The target is adenosylcobinamide kinase from Bacillaceae.

Target sequence: MHFVSGGACNGKSAWVKQQSFWREDALWVSAYRKDQLPQDFKPLTVIEGLEEYIRLDSLEHGEDAVRIWSRRMEEWISREQERRCRLVLIGTDITKGIVPVQAEDRLWRDTAGWVYQEIVRKAAEADLIWYGLATPLKRGAGN

Starting binder sequence: NNSFWSLFPVRSLIKVVRKGLDRFENLTEEKRDELRDMIDYVLENAGEEDREVAERLRRRFLRAVAAQ

This is the structural model for those sequences.
């Protein structure tokens, strides 16, 4: 599992498409298109807009969104290993700026923060994309 | 009090800050503010071995701002 993160407009999606593992037959799933999360993986699967999928689950399930995402991460890691495929997760930083006044937005920020911490902990590879510059935070070989 | 930067090792953020400072004149104000926030986080969370590097990055940032 490869986590790609950074602020909005930092070129995360473009960076993924420039990598040596890129394939034209990739399954690209995007919350910004309102795609449903995939039921199965292809040899390369990219899930983008994690912050938006988390927001939807936080609105529907409240504090249970944390447990939902924890279980989902375990299921995705297991599926990636069983299928011998590559899963790439793209998440946007939503913590910048003024602390939200609405309880729903605070729950969203906290849930996304927790989920991102779990993803980084469990991921084989992680990259921060900032101003089009990739900085490796974690590399998979020898996990 | 978890910032986004806490996802990343301090030494990795130091590399990002250096790259940003190398390109300071090309950054938008928003990106310069993000760079400031990263430097502040690094200073607050650097271990003893990285504190001097973090202080040098802050001084470099302040000089770059003053030279505008």
């Amino acid at each position: 599992m490869h986590f790609v993160s950074g602020g909005a407009c930092n070129g995360k999606s473009a960076w993924v498409k420039q990598q040596s593992f890129w394939r034209e037959d990739a399954l690209w799933v995007s919350a910004y298109r309102k795609d449903q999360l995939p039921q199965d993986f292809k040899p390369l699967t990219v899930i983008e807009g994690l912050e938006e999928y988390i927001r939807l689950d936080s609105l529907e399930h409240g504090e249970d969104a944390v447990r939902i995402w924890s279980r989902r991460m375990e299921e995705w890691i297991s599926r990636e290993q069983e299928r011998r495929c590559r899963l790439v997760l793209i998440g946007t930083d939503i913590t910048k700026g003024i602390v939200p006044v609405q309880a729903e937005d605070r729950l969203w920020r906290d849930t996304a923060g927790w989920v991102y911490q779990e993803i980084v902990r469990k991921a084989a590879e992680a990259d921060l994309i900032w101003y089009g510059l990739a900085t490796p935070l974690k590399r998979g070989a020898g996990n | 009090n978890n910032s986004f930067w806490s996802l990343f090792p301090v030494r990795s953020l130091i590399k990002v800050v250096r790259k940003g400072l190398d390109r300071f004149e090309n950054l938008t104000e928003e990106k310069r503010d993000e760079l400031r926030d990263m430097i502040d986080y690094v200073l607050e969370n650097a271990g003893e071995e990285d504190r001097e590097v973090a202080e040098r990055l802050r001084r470099r940032f302040l000089r770059a701002v003053a030279a505008q």

All structures and binding outcomes described here come from prediction, and none has been measured.

The first mutant is Ser12→Ala; predicted target binding is enhanced. The starting design has no reliable placement on the target, whereas this variant settles with Ala12, in the binder's second helix, grazing target Thr135 and Leu137. So light a contact hardly explains the gain, which may owe more to alanine's preference for helices. This variant becomes the baseline, the best design so far and the one on which further replacements are made.

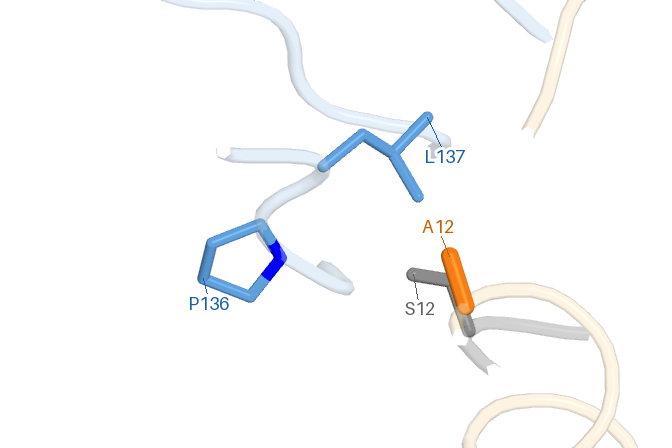
Ser12→Ala beside target Pro136 and Leu137, with the old side chain in gray, the new one in orange and target residues in blue. Each close-up shows one of several predicted models, with close polar atoms joined by dashes; a bond that most other predictions lack is treated as absent in the text.

Binding-wise, the Ala12→Leu variant is predicted to be essentially unchanged. Leucine packs against target Leu128, Thr135 and Leu137, where alanine only skims the latter two. The site evidently has room for a larger nonpolar group without rewarding it, and Ala12 stays.

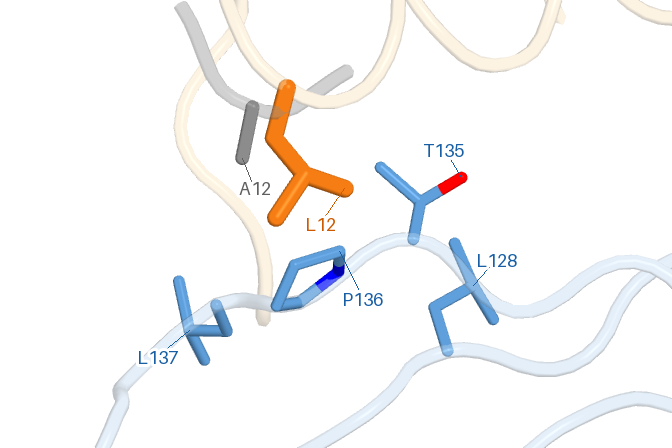
Ala12→Leu with target Leu128, Thr135, Pro136 and Leu137.

What Glu34→Asp produces in the model is virtually unaltered binding. In the binder's third helix, the shorter acid keeps the salt bridge to target Lys96 and both the hydrogen bond and the packing with target Trp130. It no longer packs on Lys96, and binder Lys31 loses a hydrogen bond to target Asn10. Either carboxylate appears adequate, and the baseline keeps Glu34.

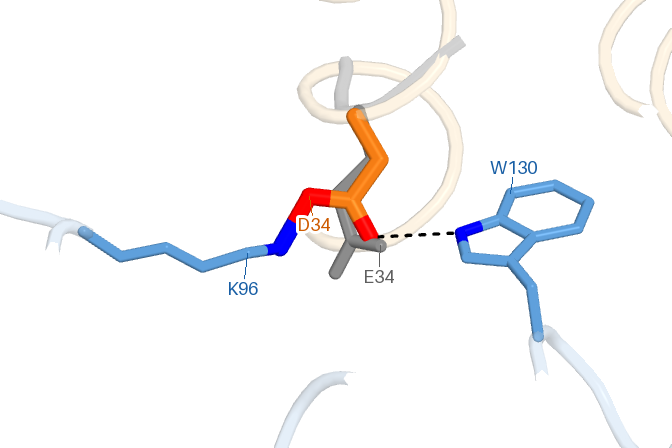
Glu34→Asp with target Lys96 and Trp130.

The Phe4→Leu/Pro9→Arg/Leu27→Val variant's predicted grip on the target is looser than before, and its placement becomes uncertain. In the baseline, Phe4 of the first helix lies against target Ser5, Gly6, Asp93, Tyr116 and Leu128, while the loop residue Leu27 packs on target Trp130 and Tyr131. Pro9 has no persistent contact. Shrinking two nonpolar side chains may weaken the packing, and removing proline may loosen its loop, but these effects cannot be separated. The variant is dropped.

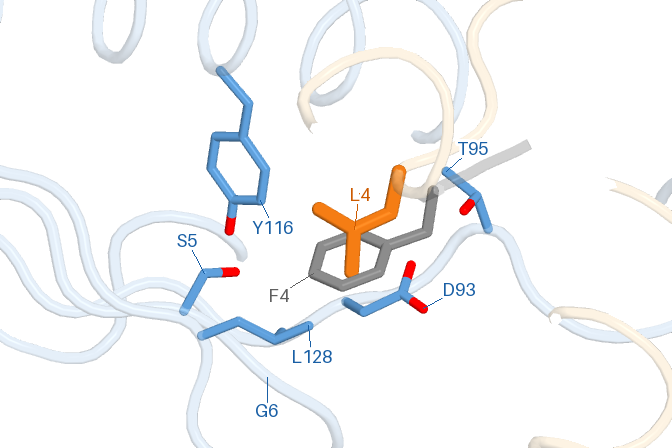
Phe4→Leu with target Ser5, Gly6, Asp93, Thr95, Tyr116 and Leu128.

Leu7→Tyr/Pro9→Val seems to hurt predicted binding severely. Leu7, in the first helix, packs on target Tyr116 and Gln117 in the baseline, but the variant has no dependable pose. Tyrosine may be too bulky for that spot. Alternatively, since both variants lacking Pro9 lose their placement, the proline may be shaping the loop after this helix. Neither replacement is kept.

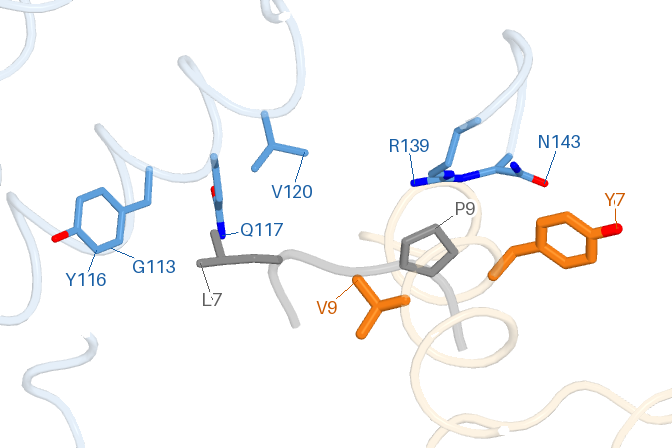
Leu7→Tyr/Pro9→Val laid onto the earlier design's pose, near target Gly113, Tyr116, Gln117 and Val120.

With the mutant Phe8→Tyr/Val16→Met, computed target binding is enhanced. Tyr8, in the loop after the first helix, retains phenylalanine's packing on target Leu128 and Leu137 and adds a hydrogen bond to target Ser5. In the second helix, Val16 reaches target Trp130 and Thr135, while the longer, flexible methionine also covers Leu128, Leu133 and Ala134. These additions plausibly outweigh the loss of binder Phe4's packing on target Ser5 and Tyr116 and of binder Lys19's hydrogen bond to Thr135. Both replacements enter the baseline, with their separate contributions unresolved.

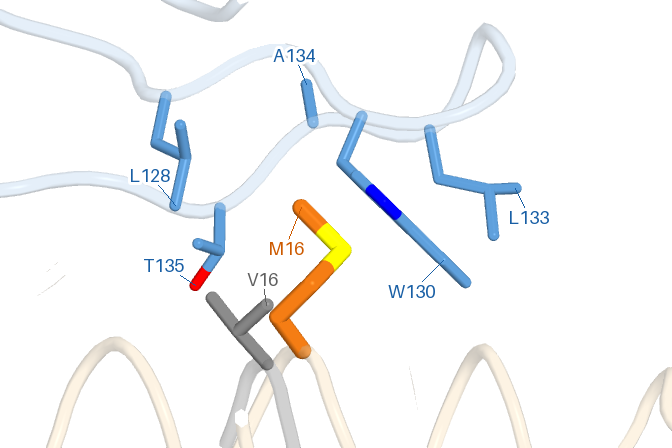
Val16→Met with target Leu128, Trp130, Leu133, Ala134 and Thr135.

In terms of predicted binding, the Asn2→Thr/Tyr8→Phe/Leu27→Met variant is impaired. Phe8 still packs on target Leu128 and Leu137 but lacks the hydroxyl to bond with Ser5. Thr2 gives up a faint contact with target Thr95 and Lys96, and Met27 keeps leucine's partners. Elsewhere, binder Trp5 and Arg23 gain packing, while Lys31 loses its packing on target Trp130. The missing hydrogen bond is a reasonable, though unisolated, explanation, and the baseline stands.

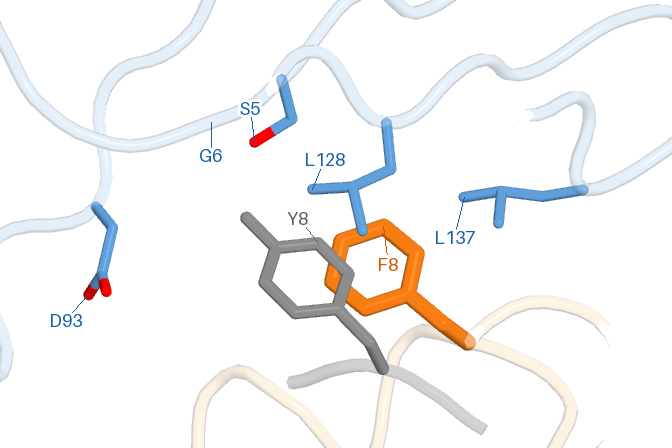
Tyr8→Phe with target Ser5, Gly6, Asp93, Leu128 and Leu137.

What Lys19→Glu/Asn26→His/Glu34→Gln produces is much weaker predicted binding, with no settled pose. In the baseline's second helix, Lys19 hydrogen-bonds to the backbone of target Ala134, and Asn26 makes a backbone hydrogen bond with target Tyr131. Glutamate cannot donate a hydrogen bond as lysine does, and neutral Gln34 cannot form the salt bridge to target Lys96. Any of the replacements may contribute, and all are discarded.

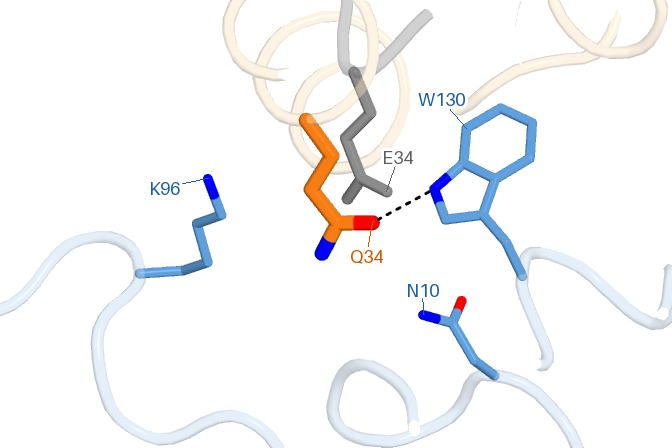
Glu34→Gln with target Asn10, Lys96 and Trp130.

The Met16→Arg/Lys19→Arg/Gly20→His variant's modelled grip is far looser than before, again without a reliable placement. Arg16 brings a charge to the largely nonpolar patch that methionine covers. His20 puts a ring where glycine just brushes target Trp130 and Leu133, and Arg19 alters the donor to the backbone of target Ala134. Charge burial and crowding are both plausible causes, and the variant is set aside.

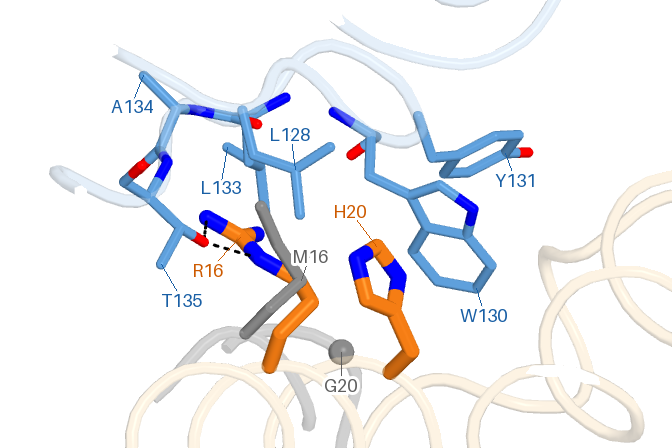
Met16→Arg/Gly20→His with target Leu128, Trp130, Tyr131, Leu133, Ala134 and Thr135.

Lys15→Asn seems to help predicted binding. Both residues, in the second helix, make only glancing contact with target Thr135, and binder Lys19 actually loses its hydrogen bond to target Ala134. The contacts do not explain the improvement. Asn15 joins the baseline.

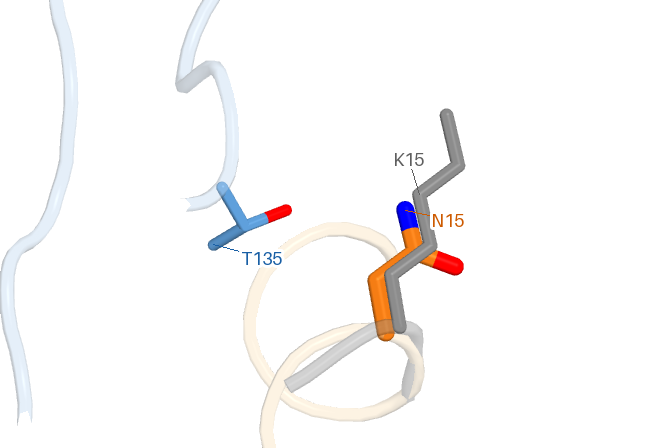
Lys15→Asn beside target Thr135.

For the mutant Tyr8→His/Met16→Ile, predicted target binding is sharply diminished and no clear pose emerges. In the current baseline, Tyr8 hydrogen-bonds to target Ser5 and Asp93 and packs on Asp93, Leu128 and Leu137. Histidine is shorter and more polar, so it probably cannot do both jobs. Isoleucine, branched near the backbone, may also lack methionine's reach across the patch around target Trp130. The baseline is retained.

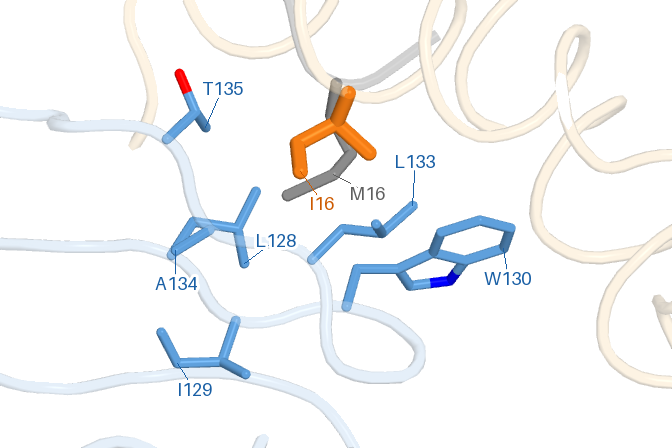
Met16→Ile with target Leu128, Ile129, Trp130, Leu133, Ala134 and Thr135.

Binding-wise, the Arg23→Lys/Leu35→Phe variant is heavily impaired in the prediction. Lys23 in the second helix still packs on target Leu133, and Phe35 in the third still packs on target Trp130. However, binder Asn26 and Leu27 lose their contacts with target Tyr131, and Tyr8 stops packing on target Asp93. The larger ring at position 35 might shift the binder, although the contacts account poorly for so large a drop. The pair is not adopted.

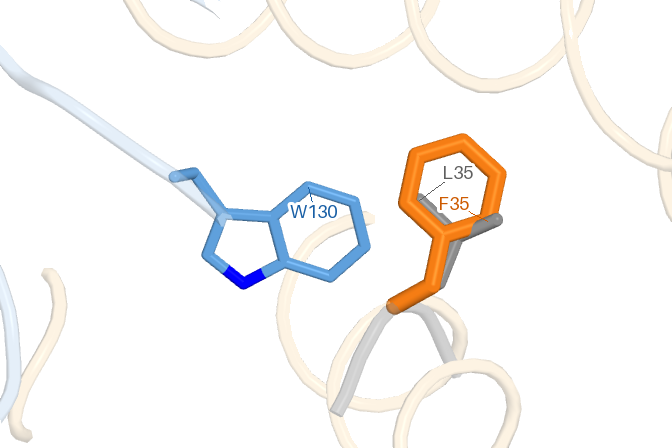
Leu35→Phe beside target Trp130.

What Ala12→Gly/Arg23→His produces is far weaker computed binding. Locally little changes: Gly12 still skims target Thr135 and Leu137, though no longer Pro136, and His23 packs on target Leu133. Farther away, binder Tyr8 loses its hydrogen bond and packing with target Asp93, and Phe4 leaves target Lys96, while Leu7 and Lys19 regain earlier contacts. Glycine may destabilize the second helix, consistent with the better results for helix-favoring alanine and leucine, but His23 could share responsibility. Ala12 and Arg23 remain.

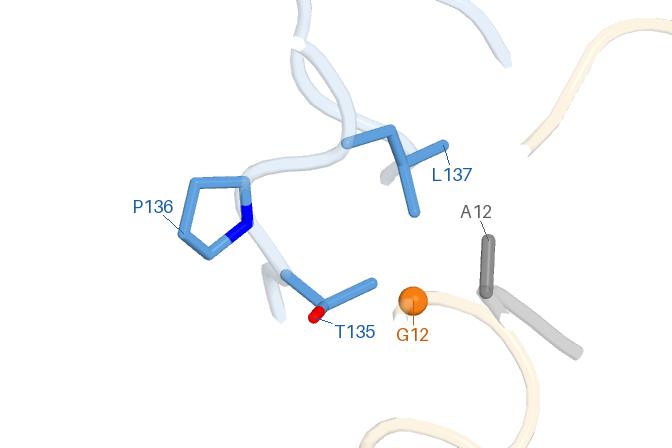
Ala12→Gly with target Thr135, Pro136 and Leu137.

The Tyr8→His/Met16→Val variant's expected grip is much looser than before, and its position on the target is undetermined. It removes tyrosine's bonds to target Ser5 and Asp93 along with methionine's broad packing. Val16 supported a defined pose in earlier designs containing Phe8, so suspicion falls on His8, which both histidine variants at this position share, although it is never tested alone. The baseline is unchanged.

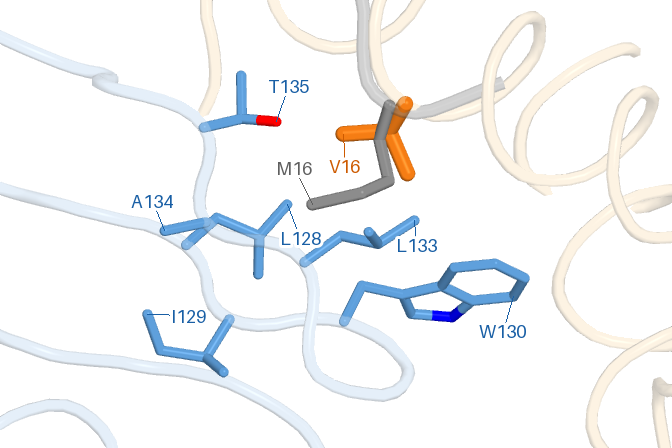
Met16→Val with target Leu128, Ile129, Trp130, Leu133, Ala134 and Thr135.

Arg23→Lys/Leu27→Phe seems to matter little for predicted binding. Lys23 keeps the packing on target Leu133, and Phe27 packs on target Trp130 but no longer on Tyr131. Binder Asn26 and Lys31 lose hydrogen bonds, while Lys19 gains one to target Ala134 and Glu34 gains one to Tyr131. Tolerance of Lys23 here suggests that Phe35 was the main liability in the earlier pairing. With no clear gain, neither replacement is carried forward.

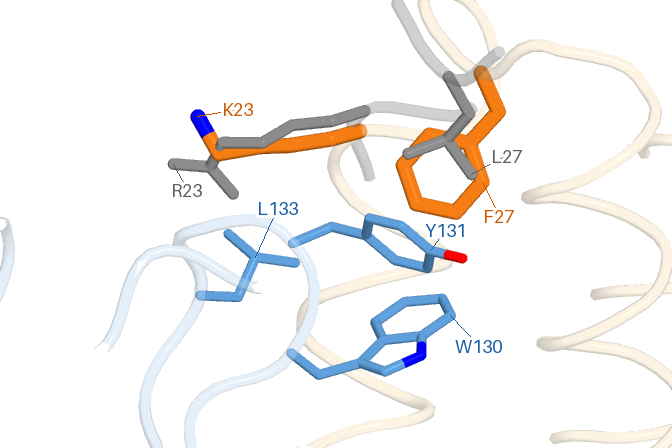
Arg23→Lys/Leu27→Phe with target Trp130, Tyr131 and Leu133.

In the mutant Gly20→Ala/Lys31→Met/Glu34→Asp, modelled target binding is enhanced. Ala20 turns glycine's marginal contact into packing on target Trp130 and may also steady the second helix. Met31, in the third helix, keeps lysine's packing on target Tyr131 but gives up its contacts with Asn10 and Trp130. Asp34 preserves the salt bridge to target Lys96 and the hydrogen bond to Trp130, and now packs on Tyr131 instead of Trp130. Binder Leu7 and Lys19 recover contacts, while Tyr8, Asn26 and Leu27 shed some. Since Asp34 alone made little difference earlier, Ala20 or Met31 is the likelier source of the gain, but neither is isolated. All three enter the baseline.

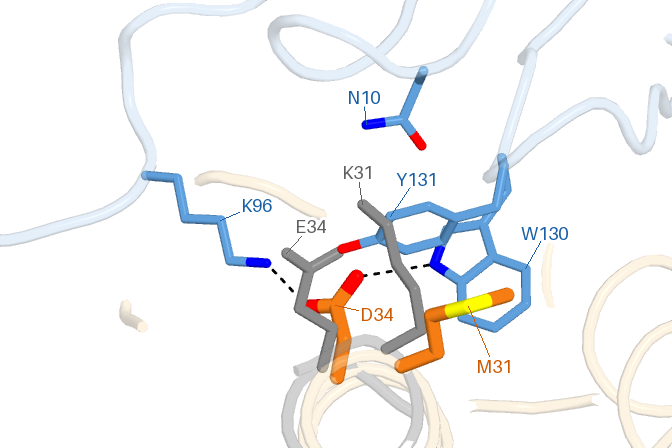
Lys31→Met/Glu34→Asp with target Asn10, Lys96, Trp130 and Tyr131.

As for predicted binding, the Leu27→Phe/Arg56→Glu/Arg63→Glu variant is impaired. Phe27 packs on target Trp130 as leucine does, and binder Asp34 gains packing there too. Positions 56 and 63, in the fourth helix, have no lasting target contact before or after, so the contacts leave the decline unexplained. Because Phe27 was tolerated in an earlier variant, the charge reversals may be acting through the binder's fold or overall charge. The variant is not kept.

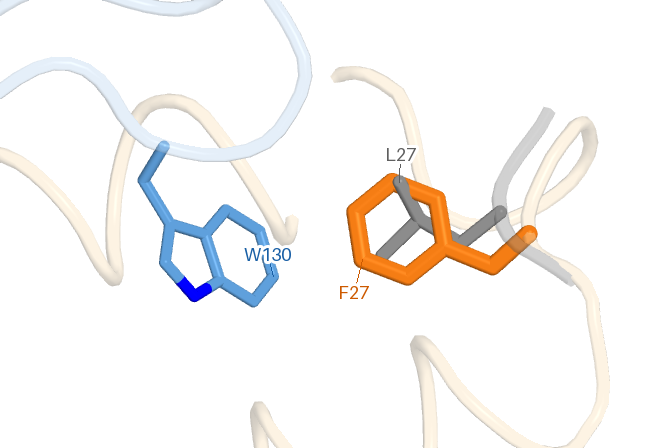
Leu27→Phe beside target Trp130.

The best design overall is the last baseline, which carries Phe8→Tyr/Ser12→Ala/Lys15→Asn/Val16→Met/Gly20→Ala/Lys31→Met/Glu34→Asp. It is predicted to bind far better than the starting design, with a confidently modelled interface.

Final binder sequence: NNSFWSLYPVRALINMVRKALDRFENLTEEMRDDLRDMIDYVLENAGEEDREVAERLRRRFLRAVAAQ

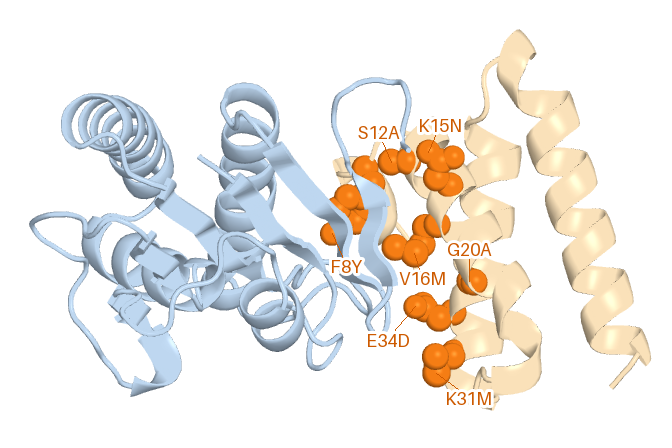
The whole final complex, with the target in pale blue, the binder in pale orange and side chains that differ from the start as orange spheres.

The predictions favor a binder that covers the target's strand and loop surface from Leu128 to Leu137 with nonpolar side chains. Target Trp130 is the center, surrounded by binder Trp5, Met16, Ala20, Leu27, Leu35 and Met38. Position 16 appears best served by a long, flexible, uncharged side chain, position 20 by a small one, and position 12 by a helix-favoring nonpolar one. At the margins, binder Arg23 or a lysine lies along target Leu133, Met31 meets Tyr131, and Pro9 meets Leu137. In the first helix, Phe4 packs on target Gly7, Asp93, Thr95 and Lys96, and Leu7 on Tyr116 and Gln117.

The favored polar anchors are a tyrosine at binder position 8, which bonds to target Ser5 and Asp93 while packing on Leu128 and Leu137, and either acid at position 34, which pairs with target Lys96 and bonds to Trp130. Binder Lys19 adds a less constant bond to the backbone of target Ala134, and Asn15 is preferred to lysine for reasons that remain unclear.

The predictions argue against histidine at binder position 8, losing Pro9, glycine at 12, charge at 16, bulk at 7, 20 or 35, neutralizing 34, and reversing the charges at 19, 56 and 63. Each of these cautions comes from variants with several replacements, so it applies most firmly to the combinations tested.